Interviewer: The target is a cupin domain-containing protein from Candidatus Kryptonia. What are the two starting sequences?

Designer: The target and the 88-residue minibinder are as follows.

Target: MKLTRWDKSYKPDVEELKNILRSEGMTPYIWMDEPGTYYGNHSHAFDEVRWVVSGKMRYGVNNEEFVLGPGDRLDLPAGTIHWARVEGDEPVVYLCASK

Starting binder: GPTRAELQQAKFEFREALLEDDLDRAIEVLEDLLKKAKNERNKEVIRFIIELLKKAKKTEDKEERRKIMMSVLEEFNMVAVKMFKEAN

Predicted starting complex, target first:
């Protein structure tokens, strides 16, 4: 897996992030989850990307935990077991993409 | 109506189907959700999304298909929020 932290002084712009994902050959779409949403441990037969626009999502991968905030991107290779939970009291808005 | 857990599972499966461009599976998820839904306005929205997915399946023009899928996502996000607030 690869975790890329947002390193810019401005907030992520959803259309900018979509364009980046499209330039990488992916089809992004936007998703929103409410506080209390939890996705238990699972994996997929495809590579996937999660890119947070607003809010926070906690991920568990390979016995490590980390929180994605605005602009943070997670690349999950096929077969990577992970779980996810909305962090805090605000909804999370993020881009989902695969190739 | 569906429980919060059932709704969360349906949202997960729908997202996964769309990531795979598996529109048949996406339709199946919504049809199953429709069986559990009780609010008539929510059911009408779910039926509309199913029809959009069927239209997208028959659409070969990539730009038009993309526009249809954007409508699918917009409608699904809105109805999912309403159903989540209604769930026990």
């Amino acid at each position: 897996m690869k975790l890329t932290r947002w390193d810019k002084s401005y907030k992520p712009d959803v259309e900018e992030l979509k364009n980046i994902l499209r330039s990488e050959g992916m089809t992004p779409y936007i998703w929103m989850d409410e506080p209390g949403t939890y996705y238990g441990n699972h994996s997929h037969a495809f590579d996937e990307v999660r890119w947070v626009v607003s809010g926070k999502m906690r991920y568990g991968v390979n016995n490590e935990e980390f929180v994605l905030g605005p602009g943070d991107r997670l690349d999950l290779p096929a077969g990577t077991i992970h779980w996810a939970r909305v962090e805090g009291d605000e909804p999370v808005v993020y881009l989902c993409a695969s190739k | 109506g569906p429980t919060r857990a059932e709704l969360q599972q349906a949202k997960f499966e729908f997202r996964e189907a769309l990531l795979e461009d598996d529109l048949d599976r996406a339709i199946e998820v919504l049809e199953d959700l429709l069986k559990k839904a009780k609010n008539e306005r929510n059911k009408e929205v779910i039926r509309f999304i199913i029809e959009l997915l069927k239209k997208a399946k028959k659409t070969e023009d990539k730009e038009e298909r993309r526009k249809i899928m954007m409508s699918v996502l917009e409608e699904f996000n809105m109805v999912a929020v309403k159903m989540f607030k209604e769930a026990n």

Nobody has measured binding here: every structure and every effect we discuss is computed by a structure prediction model.

Interviewer: The first mutant is E16A, on the binder's helix 1. What does E16 touch beforehand?

Designer: Nothing we can name, because the model finds no reliable placement for the starting binder. The swap trades a charged side chain for a small, nonpolar one. The mutant ranks lower than the starting design, which stays the incumbent. A16 has no dependable placement either, so the contacts can't explain the drop.

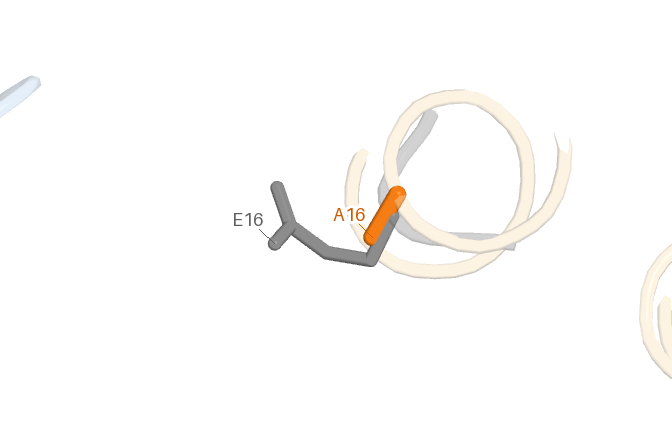
Close-up of E16A, with the old side chain gray and the new one orange; the target's residues would be blue, but none is close enough to be drawn. Only one of the repeated predictions is pictured each time, with dashes for its possible hydrogen bonds; the text goes by what most predictions agree on, which may be fewer bonds.

Interviewer: Next is K11L, also on helix 1. What changes chemically?

Designer: A long, positively charged side chain becomes a greasy one. K11's contacts are unknown, since the incumbent still lacks a trustworthy pose. K11L is predicted to diminish binding, and the starting design is kept. The mutant gives no clear pose, but the target's acidic D33 and E34 are possible partners for a lysine, so losing the positive charge may hurt.

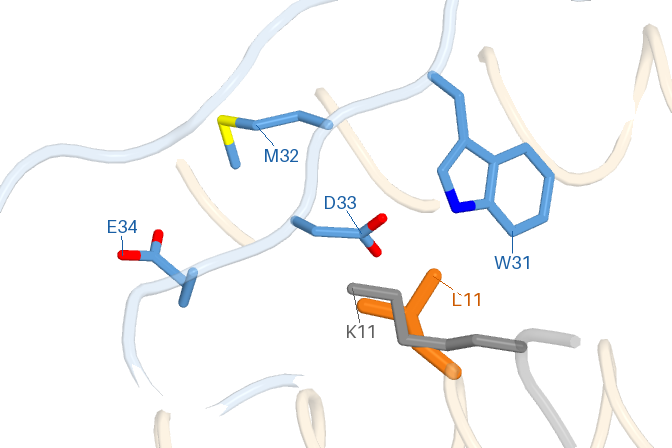
Close-up of K11L near the target's W31, M32, D33 and E34.

Interviewer: Then F84W, near the end of the binder's helix 4?

Designer: One aromatic replaces another, larger one that also carries a polar N-H. F84's own contacts can't be read. The mutant ranks higher, and F84W is carried forward. W84 now rests against the target's E34, in a pose the model holds with confidence. The likely reason is that tryptophan's broader surface covers more of this edge.

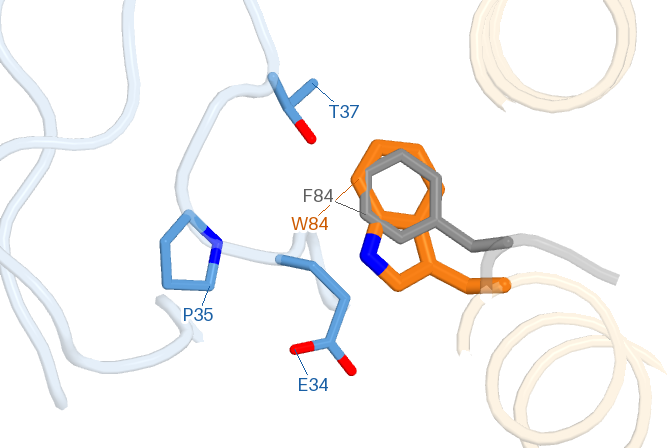
Close-up of F84W beside the target's E34, P35 and T37.

Interviewer: With that pose to refer to, what does Q8 do before the Q8H swap?

Designer: Q8, early in helix 1, lies against the target's T37, and its side chain hydrogen-bonds to the backbone of Y38. Replacing that amide with a histidine ring is predicted to diminish binding by a wide margin, so F84W remains the incumbent. The dependable pose disappears too. Perhaps the ring doesn't replace the amide's hydrogen bond well, though without a pose that is only a guess.

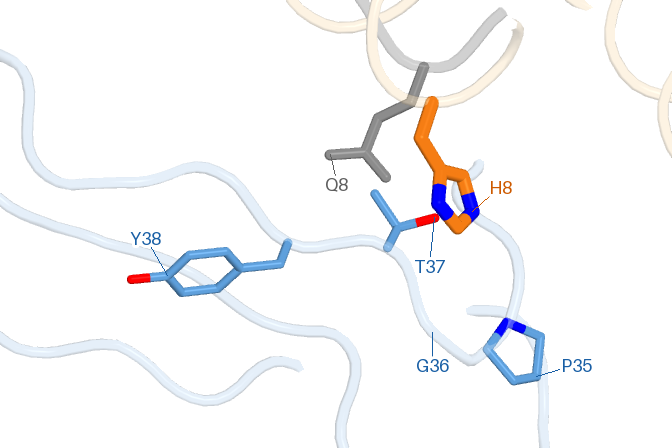
Close-up of Q8H by the target's P35, G36, T37 and Y38.

Interviewer: L19F is another helix 1 swap. What surrounds L19?

Designer: The target's Y29, F46, C96 and A97 do, and L19's backbone also hydrogen-bonds to S98. The swap keeps the side chain greasy but makes it bulkier. L19F ranks lower and is dropped. No reliable contacts remain to read; one inference is that this spot has room for leucine but not for a phenylalanine ring.

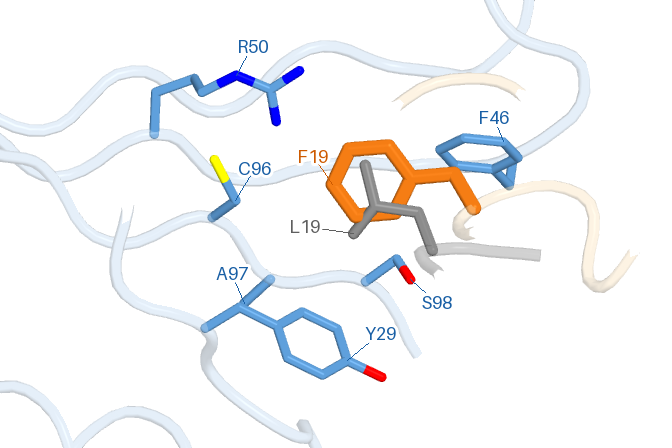
Close-up of L19F among the target's Y29, F46, R50, C96, A97 and S98.

Interviewer: And F12L, where an aromatic gives way to a smaller greasy residue?

Designer: F12 sits on helix 1 against two target rings, Y39 and H42. Without its own ring, the mutant is predicted to diminish binding, and the incumbent stands. L12 has no settled placement. Leucine is still greasy, so the loss may come from giving up aromatic surface next to Y39 and H42.

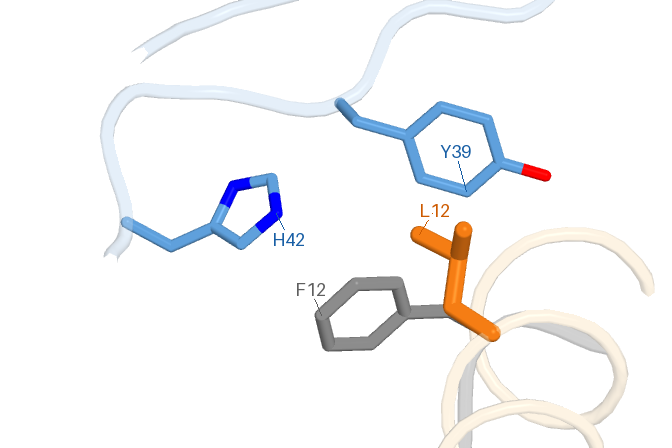
Close-up of F12L, the mutant laid onto the earlier design's pose, with the target's Y39 and H42.

Interviewer: L18E puts a negative charge on helix 1. What is L18 doing?

Designer: It nestles against the target's Y29. The acidic version ranks lower, so L18 stays. The model no longer commits to a pose. A charged side chain probably pays a price for sitting where leucine met an aromatic ring.

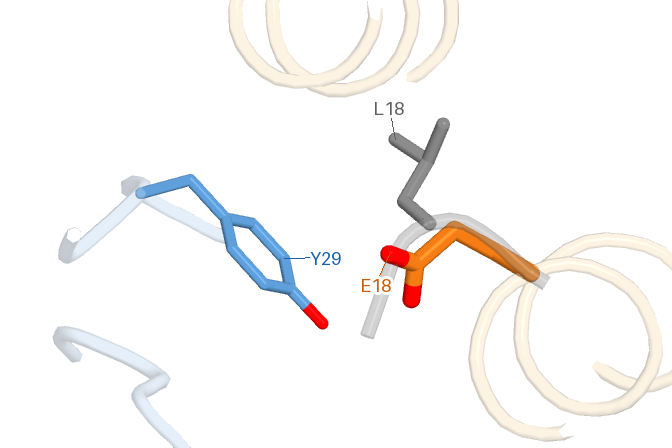
Close-up of L18E next to the target's Y29.

Interviewer: R66E reverses a charge on helix 4. What is near R66?

Designer: The target's R22, so two positive charges face each other. Reversing the binder's charge is predicted to boost binding, and R66E joins F84W in the incumbent. E66 forms a salt bridge with R22 and touches T27, while the binder's R15 gains contact with the target's Y39. Turning a repulsion into an attraction is the natural explanation.

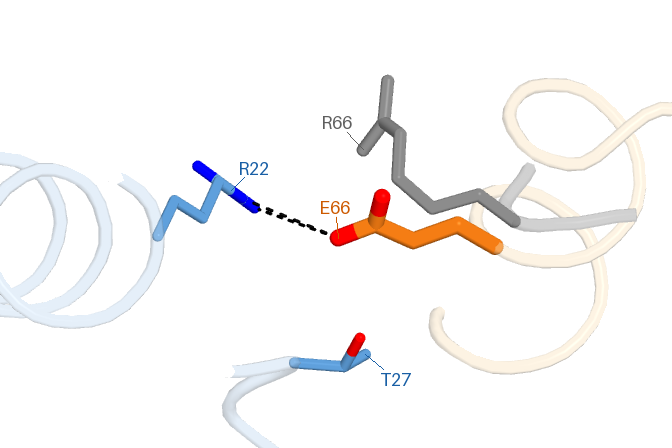
Close-up of R66E with the target's R22 and T27.

Interviewer: L73I only moves a branch in a greasy side chain. What does L73 touch?

Designer: From helix 4 it covers the target's Y29 and W31. The mutant ranks level with the incumbent, so L73 is kept. I73 holds both contacts and adds I30. The two residues are equally greasy and alike in size, which fits the tie.

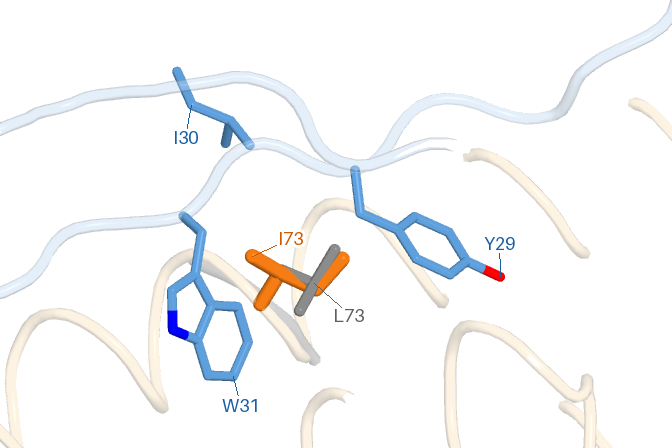
Close-up of L73I against the target's Y29, I30 and W31.

Interviewer: F14L takes a ring off helix 1. What does F14 contribute?

Designer: It lies against the target's W31. Even so, the mutant ranks about even, and F14 remains. L14 has no lasting target contact, but K11 now reaches W31, R15 reaches Y29 and M70 reaches T27. In exchange, Q8 loses its hydrogen bond to the Y38 backbone, F12 loses H42 and R15 loses Y39. Those gains and losses may roughly cancel.

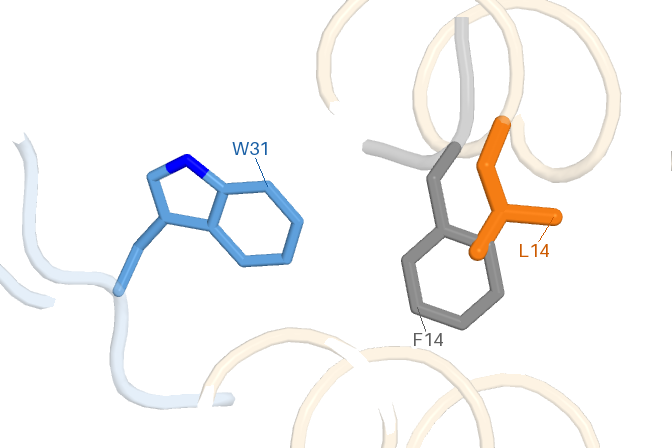
Close-up of F14L near the target's W31.

Interviewer: Q8H comes up again, this time on the F84W/R66E incumbent. What does Q8 hold there?

Designer: It touches the target's T37 and Y38, and its side chain hydrogen-bonds to the Y38 backbone. The mutant again ranks lower, though by less than before, and Q8 stays. H8 keeps every one of those contacts, so they don't explain the result.

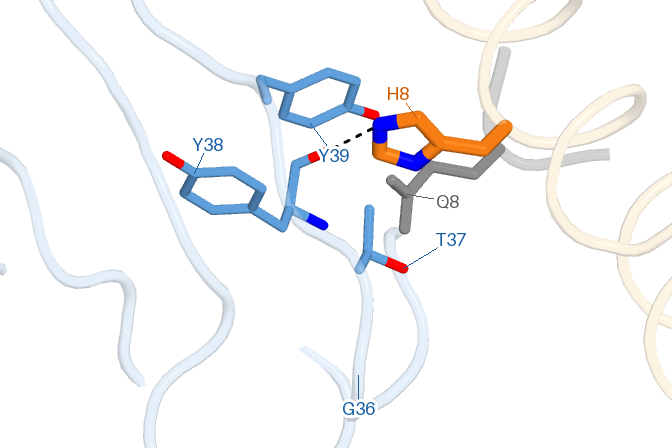
Close-up of Q8H with the target's G36, T37, Y38 and Y39.

Interviewer: Now a double mutant, F14V/V81Y. What do the two old residues touch?

Designer: F14, on helix 1, meets the target's W31; V81, on helix 4, meets M32 and E34. One swap shrinks a side chain, and the other adds a large ring with a hydroxyl. Together they are predicted to boost binding by a large margin, and both are carried forward. The pose shifts. V14 has no steady contact, and Y81 still covers M32 and E34. K11 gains W31 and a salt bridge with E34, and Q8 now bonds to T37 instead of the Y38 backbone. F12 loses H42, and R15 loses Y39. The new salt bridge may help, but the pair was never separated, so neither swap can claim the credit.

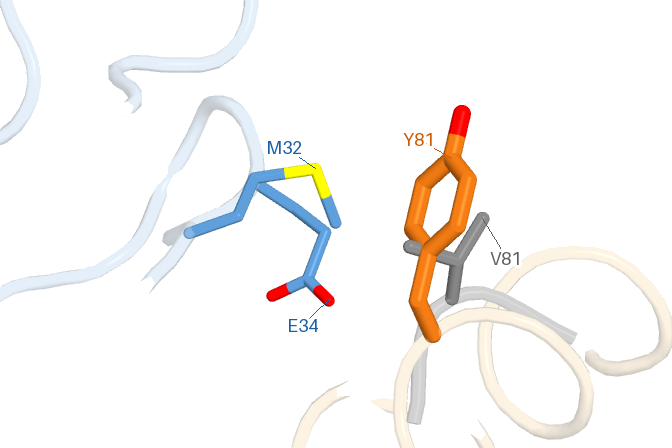
Close-up of V81Y, from the double mutant F14V/V81Y, beside the target's M32 and E34.

Interviewer: F12L returns on this new incumbent. What does F12 touch now?

Designer: Only the target's Y39. The mutant ranks lower once more, and F12 stays. L12 hardly reaches Y39; E16 also loses a hydrogen bond to H44, and L19 loses F46. As before, the smaller, non-aromatic side chain seems to cover Y39 poorly.

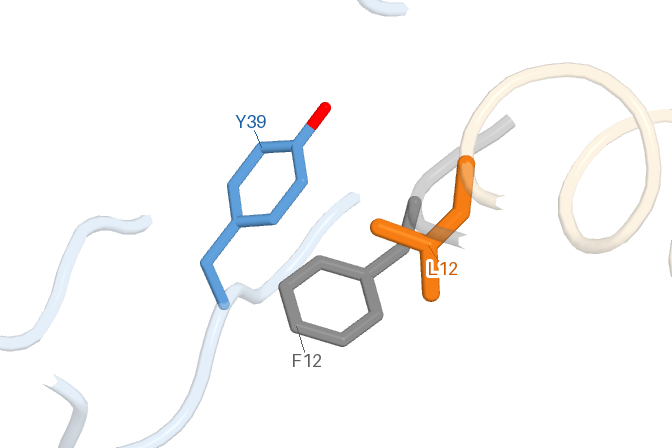
Close-up of F12L facing the target's Y39.

Interviewer: R15N shortens a charged residue on helix 1. What is R15 doing?

Designer: It spans the target's Y29 and W31 and hydrogen-bonds to Y94, despite lying close to R50, another positive charge. The mutant is predicted to diminish binding severely, so R15 is kept. N15 still touches Y29 and W31 and hydrogen-bonds to Y29, but the link to Y94 is gone, and M70 and E74 lose Y29. Asparagine is probably too short to do arginine's job, and removing the like charge near R50 doesn't make up for it.

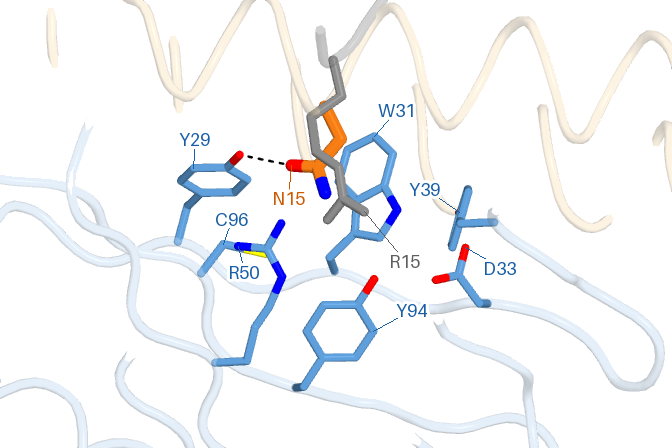
Close-up of R15N among the target's Y29, W31, D33, Y39, R50, Y94 and C96.

Interviewer: N77M swaps a polar residue on helix 4 for a greasy one. What does N77 hold?

Designer: It touches the target's W31 and M32, and its side chain hydrogen-bonds to the M32 backbone. The mutant ranks on a par with the incumbent, and N77 is retained. M77 keeps both contacts but not the hydrogen bond, while F12 regains H42. Methionine's greasy surface may offset the lost bond.

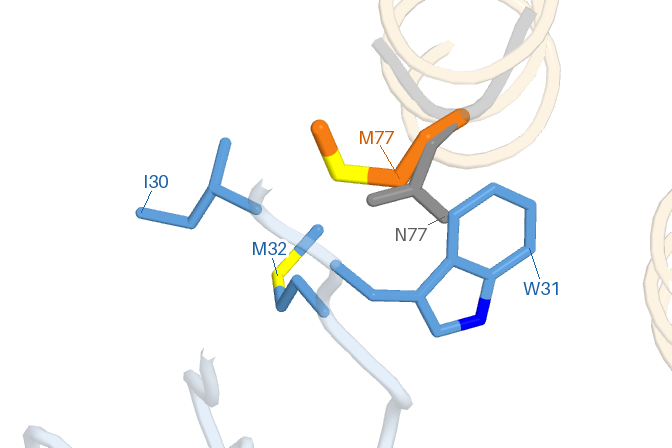
Close-up of N77M by the target's I30, W31 and M32.

Interviewer: And N77S, at the same position?

Designer: The old contacts are the same, but the new side chain is small and polar. N77S ranks higher and is carried forward. S77 touches W31 and keeps the hydrogen bond to the M32 backbone. Elsewhere, M70 gains T27 and Y81 gains P91, while Q8 loses T37 and E16 loses H44. Serine may suit the spot by being compact yet still able to hydrogen-bond, though the methionine result suggests that bond isn't decisive alone.

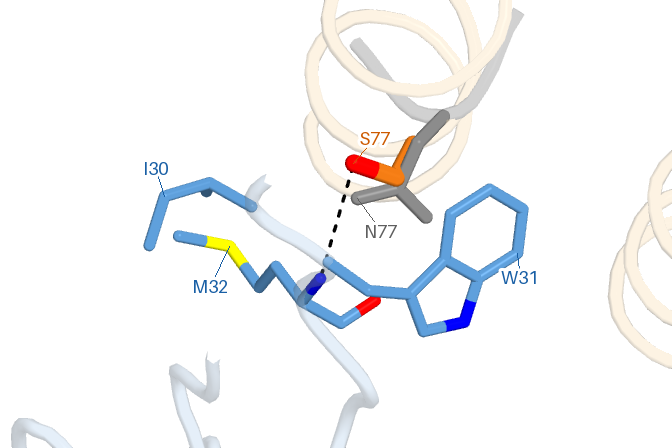
Close-up of N77S with the target's I30, W31 and M32.

Interviewer: Which design ends up on top?

Designer: The one carrying F84W, R66E, F14V, V81Y and N77S. It is predicted to bind far better than the start, with a confident interface.

Final binder: GPTRAELQQAKFEVREALLEDDLDRAIEVLEDLLKKAKNERNKEVIRFIIELLKKAKKTEDKEEREKIMMSVLEEFSMVAYKMWKEAN

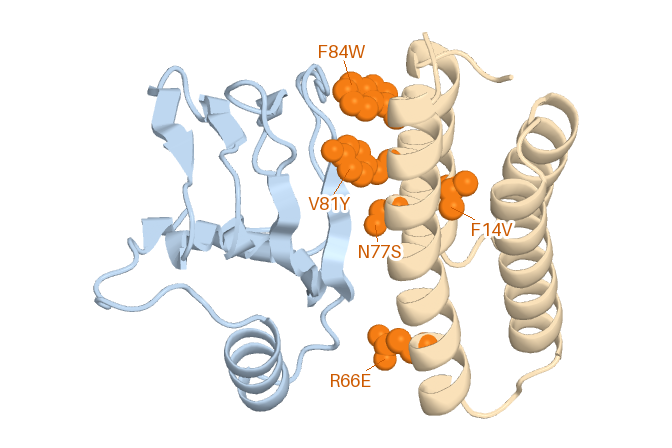
The whole final complex, target pale blue and binder pale orange, with the side chains that differ from the start as orange spheres.

Interviewer: So what does this target want from a binder?

Designer: The predictions favor two helices laid across the target's Y29 to P35 stretch. On helix 1, they favor an aromatic at 12 against Y39, arginine at 15 to reach Y29, W31, Y39 and Y94, and leucine at 19 near F46. Lysine at 11 pairs with D33 and E34. Glutamine at 8 outranks histidine twice, for reasons the contacts leave open.

On helix 4, a greasy residue at 73 covers Y29 and W31, and leucine or isoleucine will do. Small and polar works best at 77. Tryptophan at 84 suits E34 and P35. An acid belongs at 66, near R22 and T27, and E74 pairs with K18, though position 74 is untested. Tyrosine at 81 lies over M32, E34 and P91, but its benefit can't be separated from that of valine at 14.

As for what to avoid: a positive charge facing R22, an acid at 18 beside Y29, a bulkier ring at 19, and a shortened side chain at 12 or 15.